# Fitting a nanobody to a site of mixed polarity

A protein surface that mixes nonpolar and charged side chains poses two problems at once: a binder must cover the greasy parts closely, yet compensate any charge it takes out of water. The phosphatidylethanolamine-binding protein of Desulfovibrio offers such a site, with leucine, methionine and arginine on strands and loops beside a polar helical stretch. The binder here is a nanobody of 117 residues.

Target sequence: MRITSTAFAHGDTLPLRHAADGENLSPPLAWEDVPPQAKYLTLICDSALLTDRQTKQAEQAEQMTETDTQDHWLLYNLPATMTGLEEGVAREFDPFPGAGHGLNSCGNASYDGPKPTGKARMCQFTLHALDARVSIKPGATKGQVQRAMEGHILATARLMVRILPR

Starting nanobody: DVQLVESGGGVVQPGGSLRLSCVASGYTISFYVMGWYRQAPGKEREKVAHIGILGGTDYADSAKGRFTISRDESKNTVYLQMNSLRPEDTAAYYCRALDLFTKVEYWGQGTLVTVSS

Predicted structure:
Amino acid sequence: MRITSTAFAHGDTLPLRHAADGENLSPPLAWEDVPPQAKYLTLICDSALLTDRQTKQAEQAEQMTETDTQDHWLLYNLPATMTGLEEGVAREFDPFPGAGHGLNSCGNASYDGPKPTGKARMCQFTLHALDARVSIKPGATKGQVQRAMEGHILATARLMVRILPR
Amino acid sequence: DVQLVESGGGVVQPGGSLRLSCVASGYTISFYVMGWYRQAPGKEREKVAHIGILGGTDYADSAKGRFTISRDESKNTVYLQMNSLRPEDTAAYYCRALDLFTKVEYWGQGTLVTVSS
């Protein structure tokens, strides 16, 4: 399974159009090779603050103290027959029939893009193909969606971008 | 997600040099904290060097001044340049990728380095 965007390549800097301090639009996304058993898709966009301290403290994963993450977009119960999303998904609890937005770190049921600060961030768009529906109404948190997906994930794909200070 | 394959190990005399390579596939190395670890027989696996997502490096005291970690994003490869090798550097050397979001560690199969006097 593979996820891509026409707005940027894997490893690029996120365009201003999709950043919170720019147009704040969700990026166009496309995906392929979804498992034939999949019934639903979940899309998660989150980011992690990058620090030099992580290099020093990464000796054992459980000893790491600084993973400052933010949730930007949670979209669950997309039909597995969908092949992508156009730019600027509606800022609503129910942007598509049967699918719903979860709450991002701003408390919104929508996309809210990463915002450049004095330090860089790494941002990822994660697509999960599921054999079951996430049985939670729109407005769930990332943790609630992740717990509901446990044991149902058939495949995962990631598209990663940098958020650089400007 | 990421698969790691080490190479460049071998037998070398004390004072010699070796360059280890770790070729990654699946995802780009620039999004992981990459590192080299080693394990001598009967000992615990220990850090040798890390290279962070921002390119900063960190070395174990035993490696400082002799070993250099680097990466080439265009080849999706991490290197360990080992100079002034000593018999106590004899170990299996492992490449490691750490995912900052999941905290999952990915390991290569290792490459053997023997420094014989």
């Amino acid at each position: 399974m593979r996820i891509t965007s026409t707005a940027f390549a894997h490893g690029d800097t996120l365009p201003l159009r999709h950043a919170a301090d720019g147009e704040n639009l969700s990026p166009p996304l496309a995906w392929e090779d979804v498992p034939p058993q999949a019934k639903y898709l979940t899309l998660i966009c989150d980011s992690a603050l990058l620090t030099d301290r992580q290099t020093k403290q990464a000796e054992q994963a459980e000893q790491m103290t600084e993973t400052d993450t933010q949730d930007h977009w949670l979209l669950y119960n997309l039909p597995a027959t969908m092949t992508g999303l156009e730019e600027g998904v509606a800022r609503e609890f129910d942007p598509f029939p049967g699918a719903g937005h979860g709450l991002n770190s701003c408390g919104n049921a929508s996309y809210d893009g990463p915002k450049p600060t004095g330090k860089a961030r790494m941002c990822q768009f994660t697509l999960h193909a599921l054999d079951a529906r996430v049985s939670i109404k729109p407005g769930a948190t990332k943790g609630q969606v992740q717990r509901a997906m446990e044991g149902h994930i058939l495949a995962t794909a990631r598209l990663m971008v940098r958020i650089l200070p400007r | 997600d990421v698969q790691l394959v080490e190479s460049g190990g071998g037998v070398v005399q004390p004072g010699g040099s070796l360059r280890l390579s770790c070729v990654a596939s699946g995802y780009t190395i620039s999004f992981y904290v990459m590192g080299w670890y080693r394990q001598a027989p009967g000992k615990e696996r220990e850090k040798v060097a890390h290279i962070g997502i921002l390119g900063g490096t960190d070395y174990a005291d035993s490696a400082k001044g002799r070993f250099t970690i680097s990466r080439d994003e265009s080849k999706n490869t991490v290197y360990l340049q080992m100079n002034s090798l000593r018999p106590e550097d004899t170990a299996a050397y492992y490449c490691r990728a750490l995912d900052l979001f999941t905290k999952v560690e990915y390991w290569g199969q290792g490459t053997l380095v023997t420094v014989s006097s």

Numbering runs sequentially along each chain and follows no antibody scheme. Every structure and outcome below is a computed view of the interface, not a laboratory measurement. Each variant is made from, and compared with, the best design so far, called the parent. Replacements are always in the binder.

## 1. F to H at position 101

In CDR3, F101 lies against target residues D46, S47, A48, M122 and Q124. Replacing it with H is predicted to impair binding severely, and the starting design remains the parent.

No reliable pose emerges, so new contacts cannot be assigned. Histidine is smaller and more polar than phenylalanine, and probably covers this partly nonpolar patch poorly.

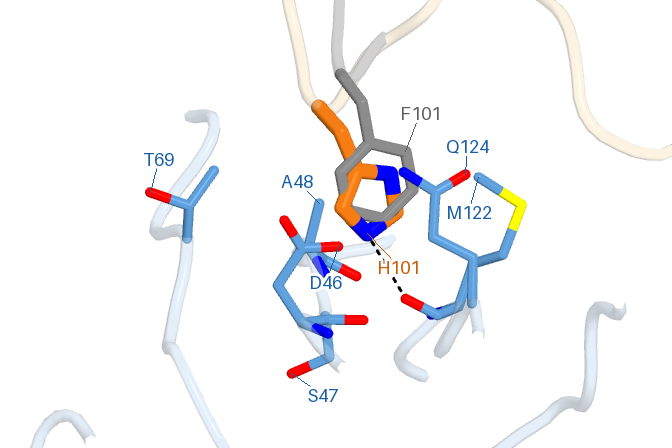
F to H at position 101 near target A48, M122 and Q124; in the close-ups, the old side chain is gray, the new one orange and target residues blue. Each close-up shows one of several predicted models, with close polar atoms joined by dashes; a bond that most other predictions lack is treated as absent in the text.

## 2. Y to D at position 27, F to V at 31 and L to I at 100

In CDR1, Y27 rests on target R158, and F31 spans target G11, M122, M160, V161 and R162. In CDR3, L100 meets target Q54 and M64. With all three replaced, predicted affinity increases, and this variant becomes the parent.

D27 hydrogen-bonds to target H10, V31 keeps target M122 and M160, and I100 keeps target Q54. Some packing on target A58 and E59 is lost elsewhere. The smaller CDR1 residues may seat the loop better, but no single replacement can be credited.

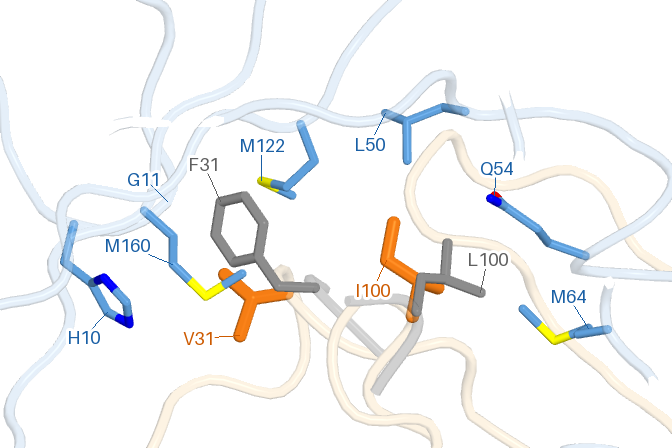
F to V at position 31 and L to I at 100, with target H10, Q54, M64, M122 and M160.

## 3. Y to N at position 32

Y32 of CDR1 only grazes target R158. The variant with N here ranks far lower and is set aside.

N32 finds no steady partner, and the pose shifts. Binder D27 leaves target H10 for a salt bridge with R158, while CDR2 loses packing on target A120 and M122. So light a contact hardly explains the loss; the tyrosine ring may support the binder's own loops.

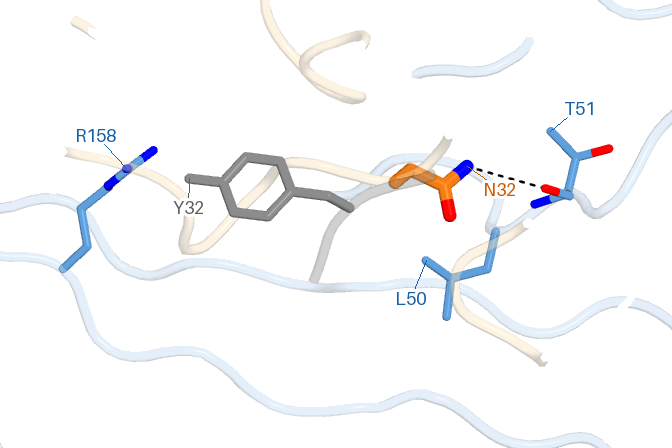
Y to N at position 32, with target L50, T51 and R158.

## 4. E to K at position 105

E105 of CDR3 has no lasting contact with the target. Reversing its charge is predicted to boost binding, so K105 is carried forward.

The lysine brushes target E59, Q60 and A61, and binder I53 gains packing on target R162. With target E59 and E62 in this region, a positive charge is plausibly more welcome than a negative one, even without a salt bridge.

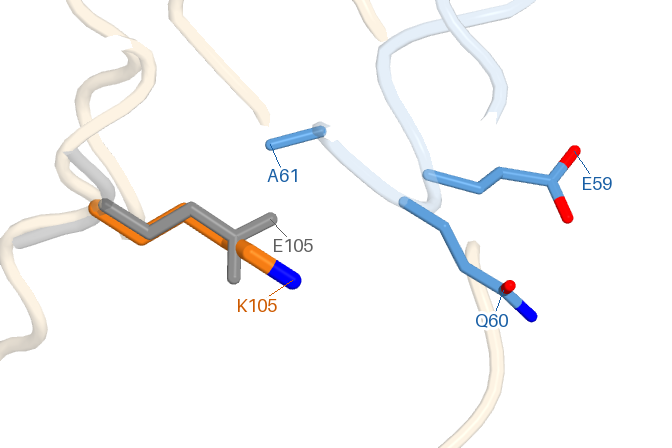
E to K at position 105, with target E59, Q60 and A61.

## 5. D to Y at position 99

D99 of CDR3 forms a salt bridge with target R158. With Y in its place, predicted affinity decreases sharply, and the parent stays.

Y99 hydrogen-bonds to target Q124, and the binder moves. Its D27 takes over R158 at the expense of target H10, and its H50 loses a hydrogen bond to the target T55 backbone. The aspartate probably fixes the binder's orientation in a way a bulky, neutral ring cannot.

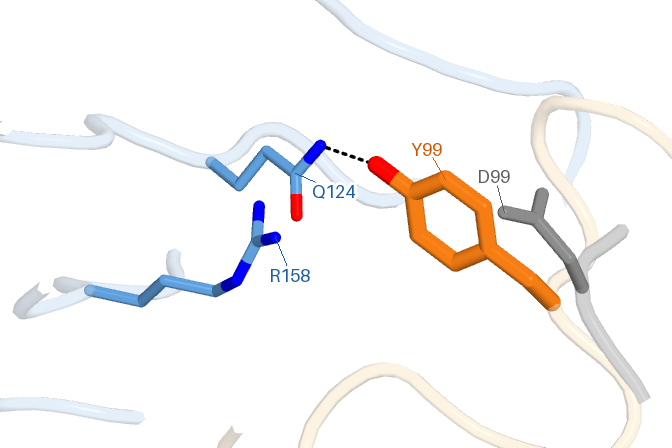
D to Y at position 99, with target Q124 and R158 and the parent laid onto the new pose.

## 6. L to S at position 54

L54 of CDR2 sits against target L50 and A120. The serine variant ranks higher and becomes the parent.

S54 only skims target A120 and L164, but neighboring binder I53 now packs on A120 and makes a backbone hydrogen bond to target R162. Framework Y37 gains a hydrogen bond to target E59, although contacts with target T55 and K56 are lost. Removing bulk seems to let I53 settle closer.

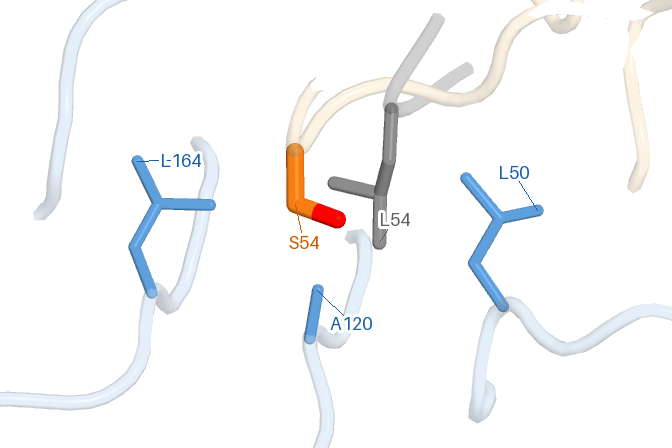
L to S at position 54, with target L50, A120 and L164.

## 7. F to W at position 101

F101 now covers target S47, A48, M122, Q124 and M160. Tryptophan here is predicted to diminish binding and is not kept.

W101 reaches target D46 and retains S47, A48 and Q124, but gives up both methionines. Their flexible, nonpolar side chains pack well against rings, and the larger indole apparently cannot sit where it would meet them.

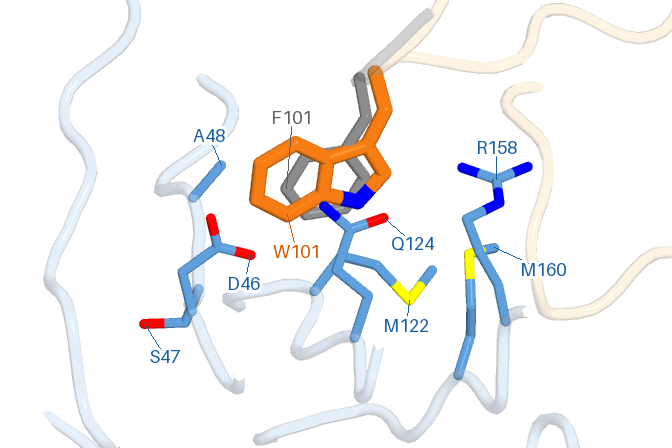
F to W at position 101, with target D46, A48, M122, Q124 and M160.

## 8. S to L at position 30, V to A at 31 and V to L at 33

S30 lightly touches target G11, M122 and R162, V31 packs on target H10, M122 and M160, and V33 grazes target L50 and T55. Together the replacements are predicted to impair binding greatly, leaving the parent in place.

In a shifted pose, L30 lies on target H10 and M160, A31 keeps only M160, and L33 skims target T55 and A58. Binder I53 loses target A120. Redistributing bulk may unseat CDR1, though the three effects cannot be separated.

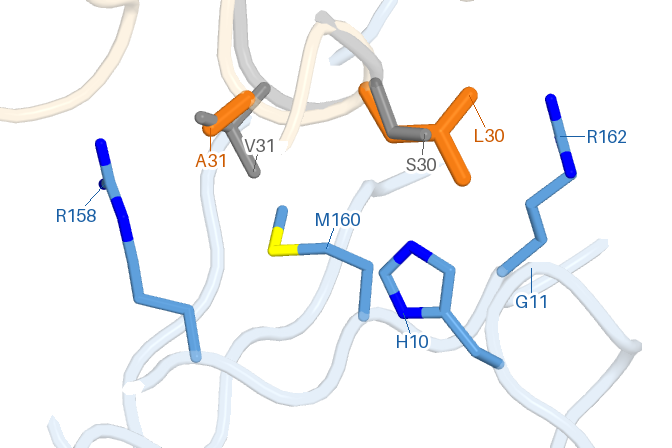
S to L at position 30 and V to A at 31, with target H10, G11 and M160 and the parent laid onto the new pose.

## 9. V to F at position 31

This replacement restores the starting residue where V31 meets target H10, M122 and M160. Predicted affinity decreases, so valine stays.

F31 keeps those partners and adds target R158 and L159, but the pose moves. Binder D27 again trades target H10 for R158, and the contacts of binder Y37 with target E59 and binder I53 with target A120 disappear. The ring appears to win local packing by displacing the rest of the interface.

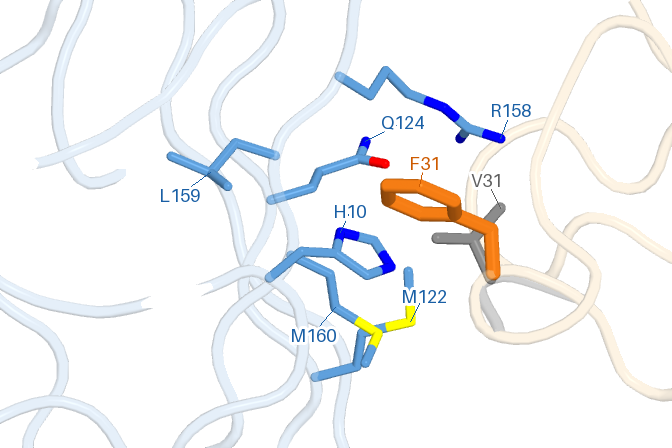
V to F at position 31, with target H10, M122, R158 and M160 and the parent laid onto the new pose.

## 10. L to Y at position 98

L98 of CDR3 rests on target A58. The tyrosine variant ranks about level with the parent, which is retained.

The pose shifts and Y98 lies on target M64. Binder Y37 and R96 lose their polar bonds to target E59, while Y37 gains packing on target E62. The gains and losses may roughly cancel.

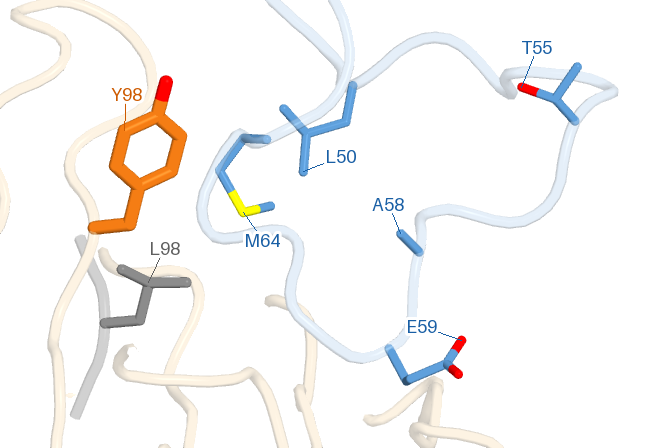
L to Y at position 98, with target A58, E59 and M64.

## 11. I to V at position 53, F to I at 101 and T to S at 102

I53 packs on target L50, A120, M122 and R162, F101 covers the patch around target A48 and M122, and T102 grazes target R158. This combination ranks far lower and is dropped.

V53 loses target A120, I101 holds only target M122 and Q124, and S102 still grazes R158. Shrinking two nonpolar side chains probably leaves the strands poorly covered, but neither is tested alone.

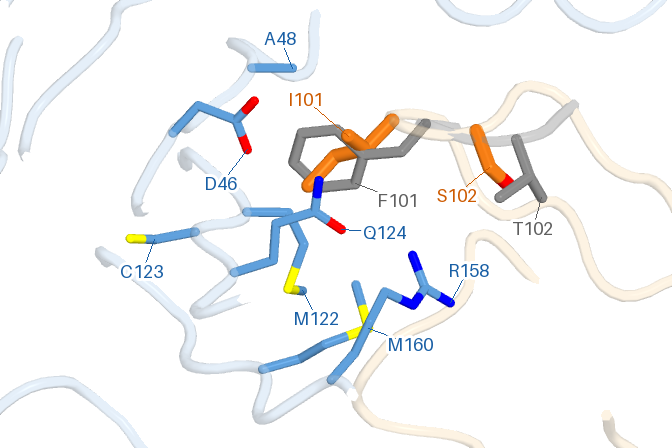
F to I at position 101 and T to S at 102, with target A48, M122, Q124, R158 and M160.

## 12. I to L at position 53, S to T at 54 and F to L at 101

The parent's I53 reaches from target L50 to R162, S54 skims target A120 and L164, and F101 contacts target M122, M160 and their neighbors. The three replacements are predicted to diminish binding, and none is adopted.

L53 keeps its backbone hydrogen bond but loses packing on target L50 and R162. T54 meets target P165, and L101 misses target M160. Shape seems to matter even among similar side chains, although the cost cannot be assigned to one position.

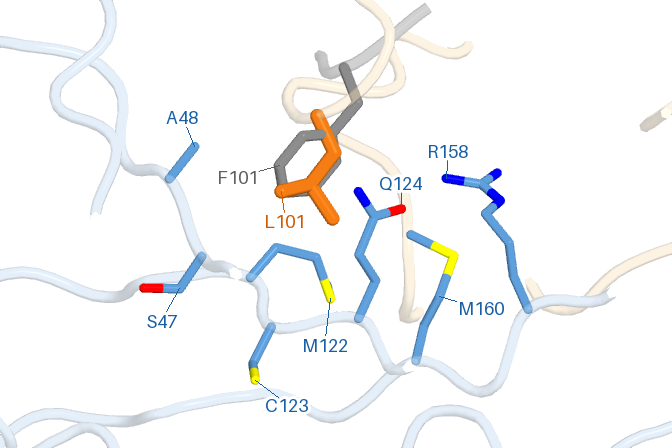
F to L at position 101, with target S47, A48, M122, Q124 and M160.

## 13. R to G at position 96

R96 of CDR3 forms a salt bridge with target E59. Predicted affinity decreases steeply with glycine, so the arginine remains.

G96 makes no steady target contact. Variant 10 loses the same bridge without penalty, so the bridge alone is an unlikely explanation. Glycine also removes a positive charge and may loosen the base of the loop.

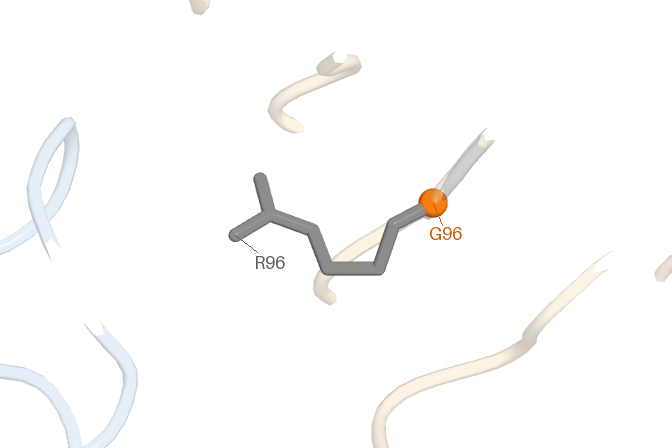
R to G at position 96, with the parent laid onto the new pose and no target residue near enough to draw.

## 14. I to D at position 53, L to Y at 98 and D to Q at 99

I53 covers target L50, A120, M122 and R162, L98 rests on target A58, and D99 pairs with target R158. The variant ranks far below the parent and is discarded.

D53 loses target L50 and A120, Y98 barely reaches L50, and Q99 lies on target M160 with no salt bridge. Since Y98 alone is neutral, suspicion falls on the charge placed against nonpolar surface at 53, the charge removed at 99, or both.

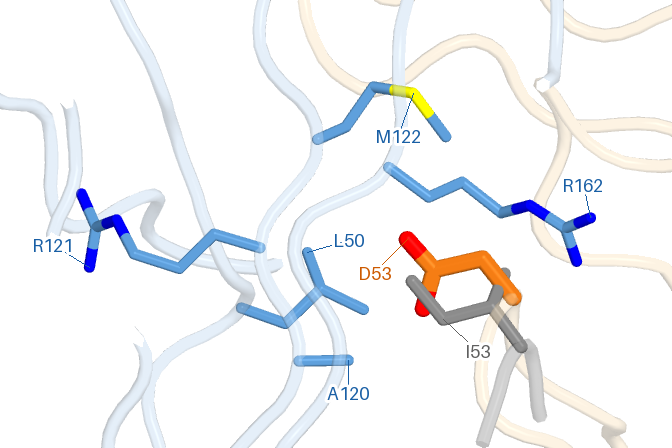
I to D at position 53, with target L50, A120, M122 and R162.

## 15. S to H at position 30

S30 makes only glancing contact with target G11, M122 and R162. Histidine is predicted to impair binding strongly, and serine is kept.

H30 hydrogen-bonds to the target G11 backbone and packs on G11 and R162. These added contacts do not explain the result. Crowding is possible, since leucine here also belongs to a much lower-ranked variant.

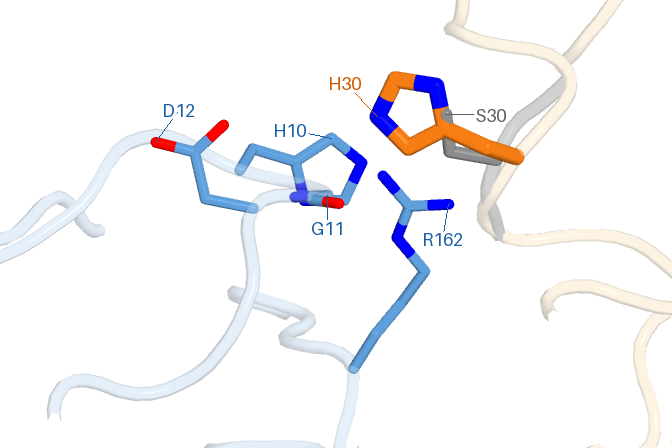
S to H at position 30, with target H10, G11, D12 and R162.

## 16. S to G at position 54

S54 lies at the edge of target A120 and L164. Glycine leaves predicted affinity essentially unchanged, and the parent stands.

G54 skims the same residues. Binder I100 gains target L49, while binder Y37 and R96 lose their bonds to target E59. The tie suggests that serine's advantage over leucine comes from its size rather than its hydroxyl.

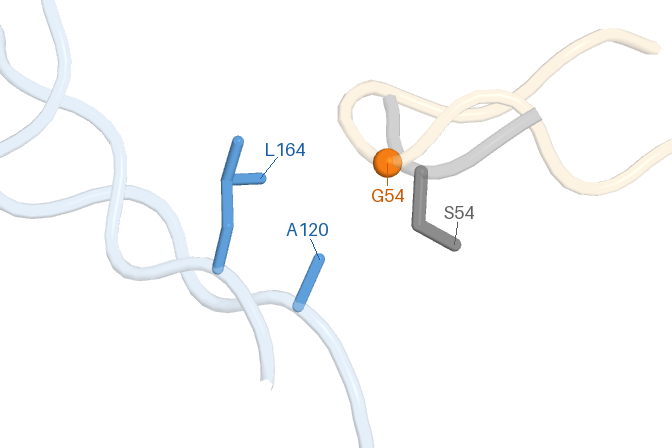
S to G at position 54, with target A120 and L164.

## The resulting design

Variant 6 is the best overall. It carries D27, V31, S54, I100 and K105, ranks far higher than the starting design, and has a confidently predicted interface.

Final nanobody: DVQLVESGGGVVQPGGSLRLSCVASGDTISVYVMGWYRQAPGKEREKVAHIGISGGTDYADSAKGRFTISRDESKNTVYLQMNSLRPEDTAAYYCRALDIFTKVKYWGQGTLVTVSS

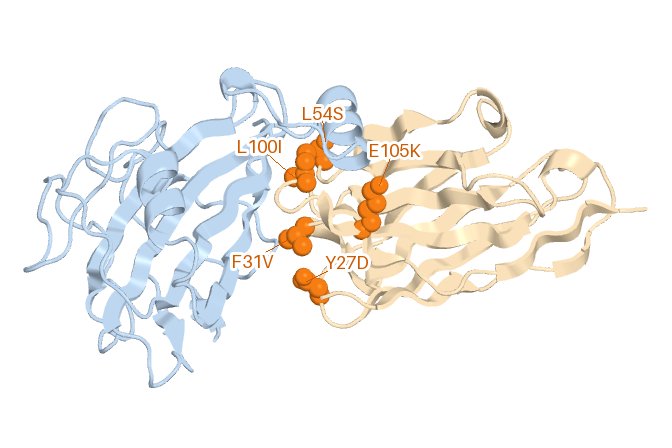
The final complex, with the target pale blue, the binder pale orange and side chains that differ from the start as orange spheres.

## What this target asks of a binder

The predictions favor a closely fitted nonpolar center around target M122 and M160. Binder position 101 is best served by phenylalanine, 31 by compact valine, and 53 by isoleucine, though 53 is varied only in combinations. Small residues at binder positions 30 and 54 appear to leave these side chains room, and binder Y32 is worth keeping despite its slight contact.

Around that center, the predictions favor complementary charge. Binder D99 pairs with target R158, framework E73 pairs with target R162, and binder D27 hydrogen-bonds to target H10. Binder R96 and K105 face the acidic region at target E59, while position 98 tolerates leucine or tyrosine.

They disfavor histidine or tryptophan at binder position 101, extra bulk at 30, 31 or 54, loss of the charged residues at 96 or 99, and an acid at 105. Added contacts are no guarantee of higher predicted affinity, particularly when they pull the binder out of its pose.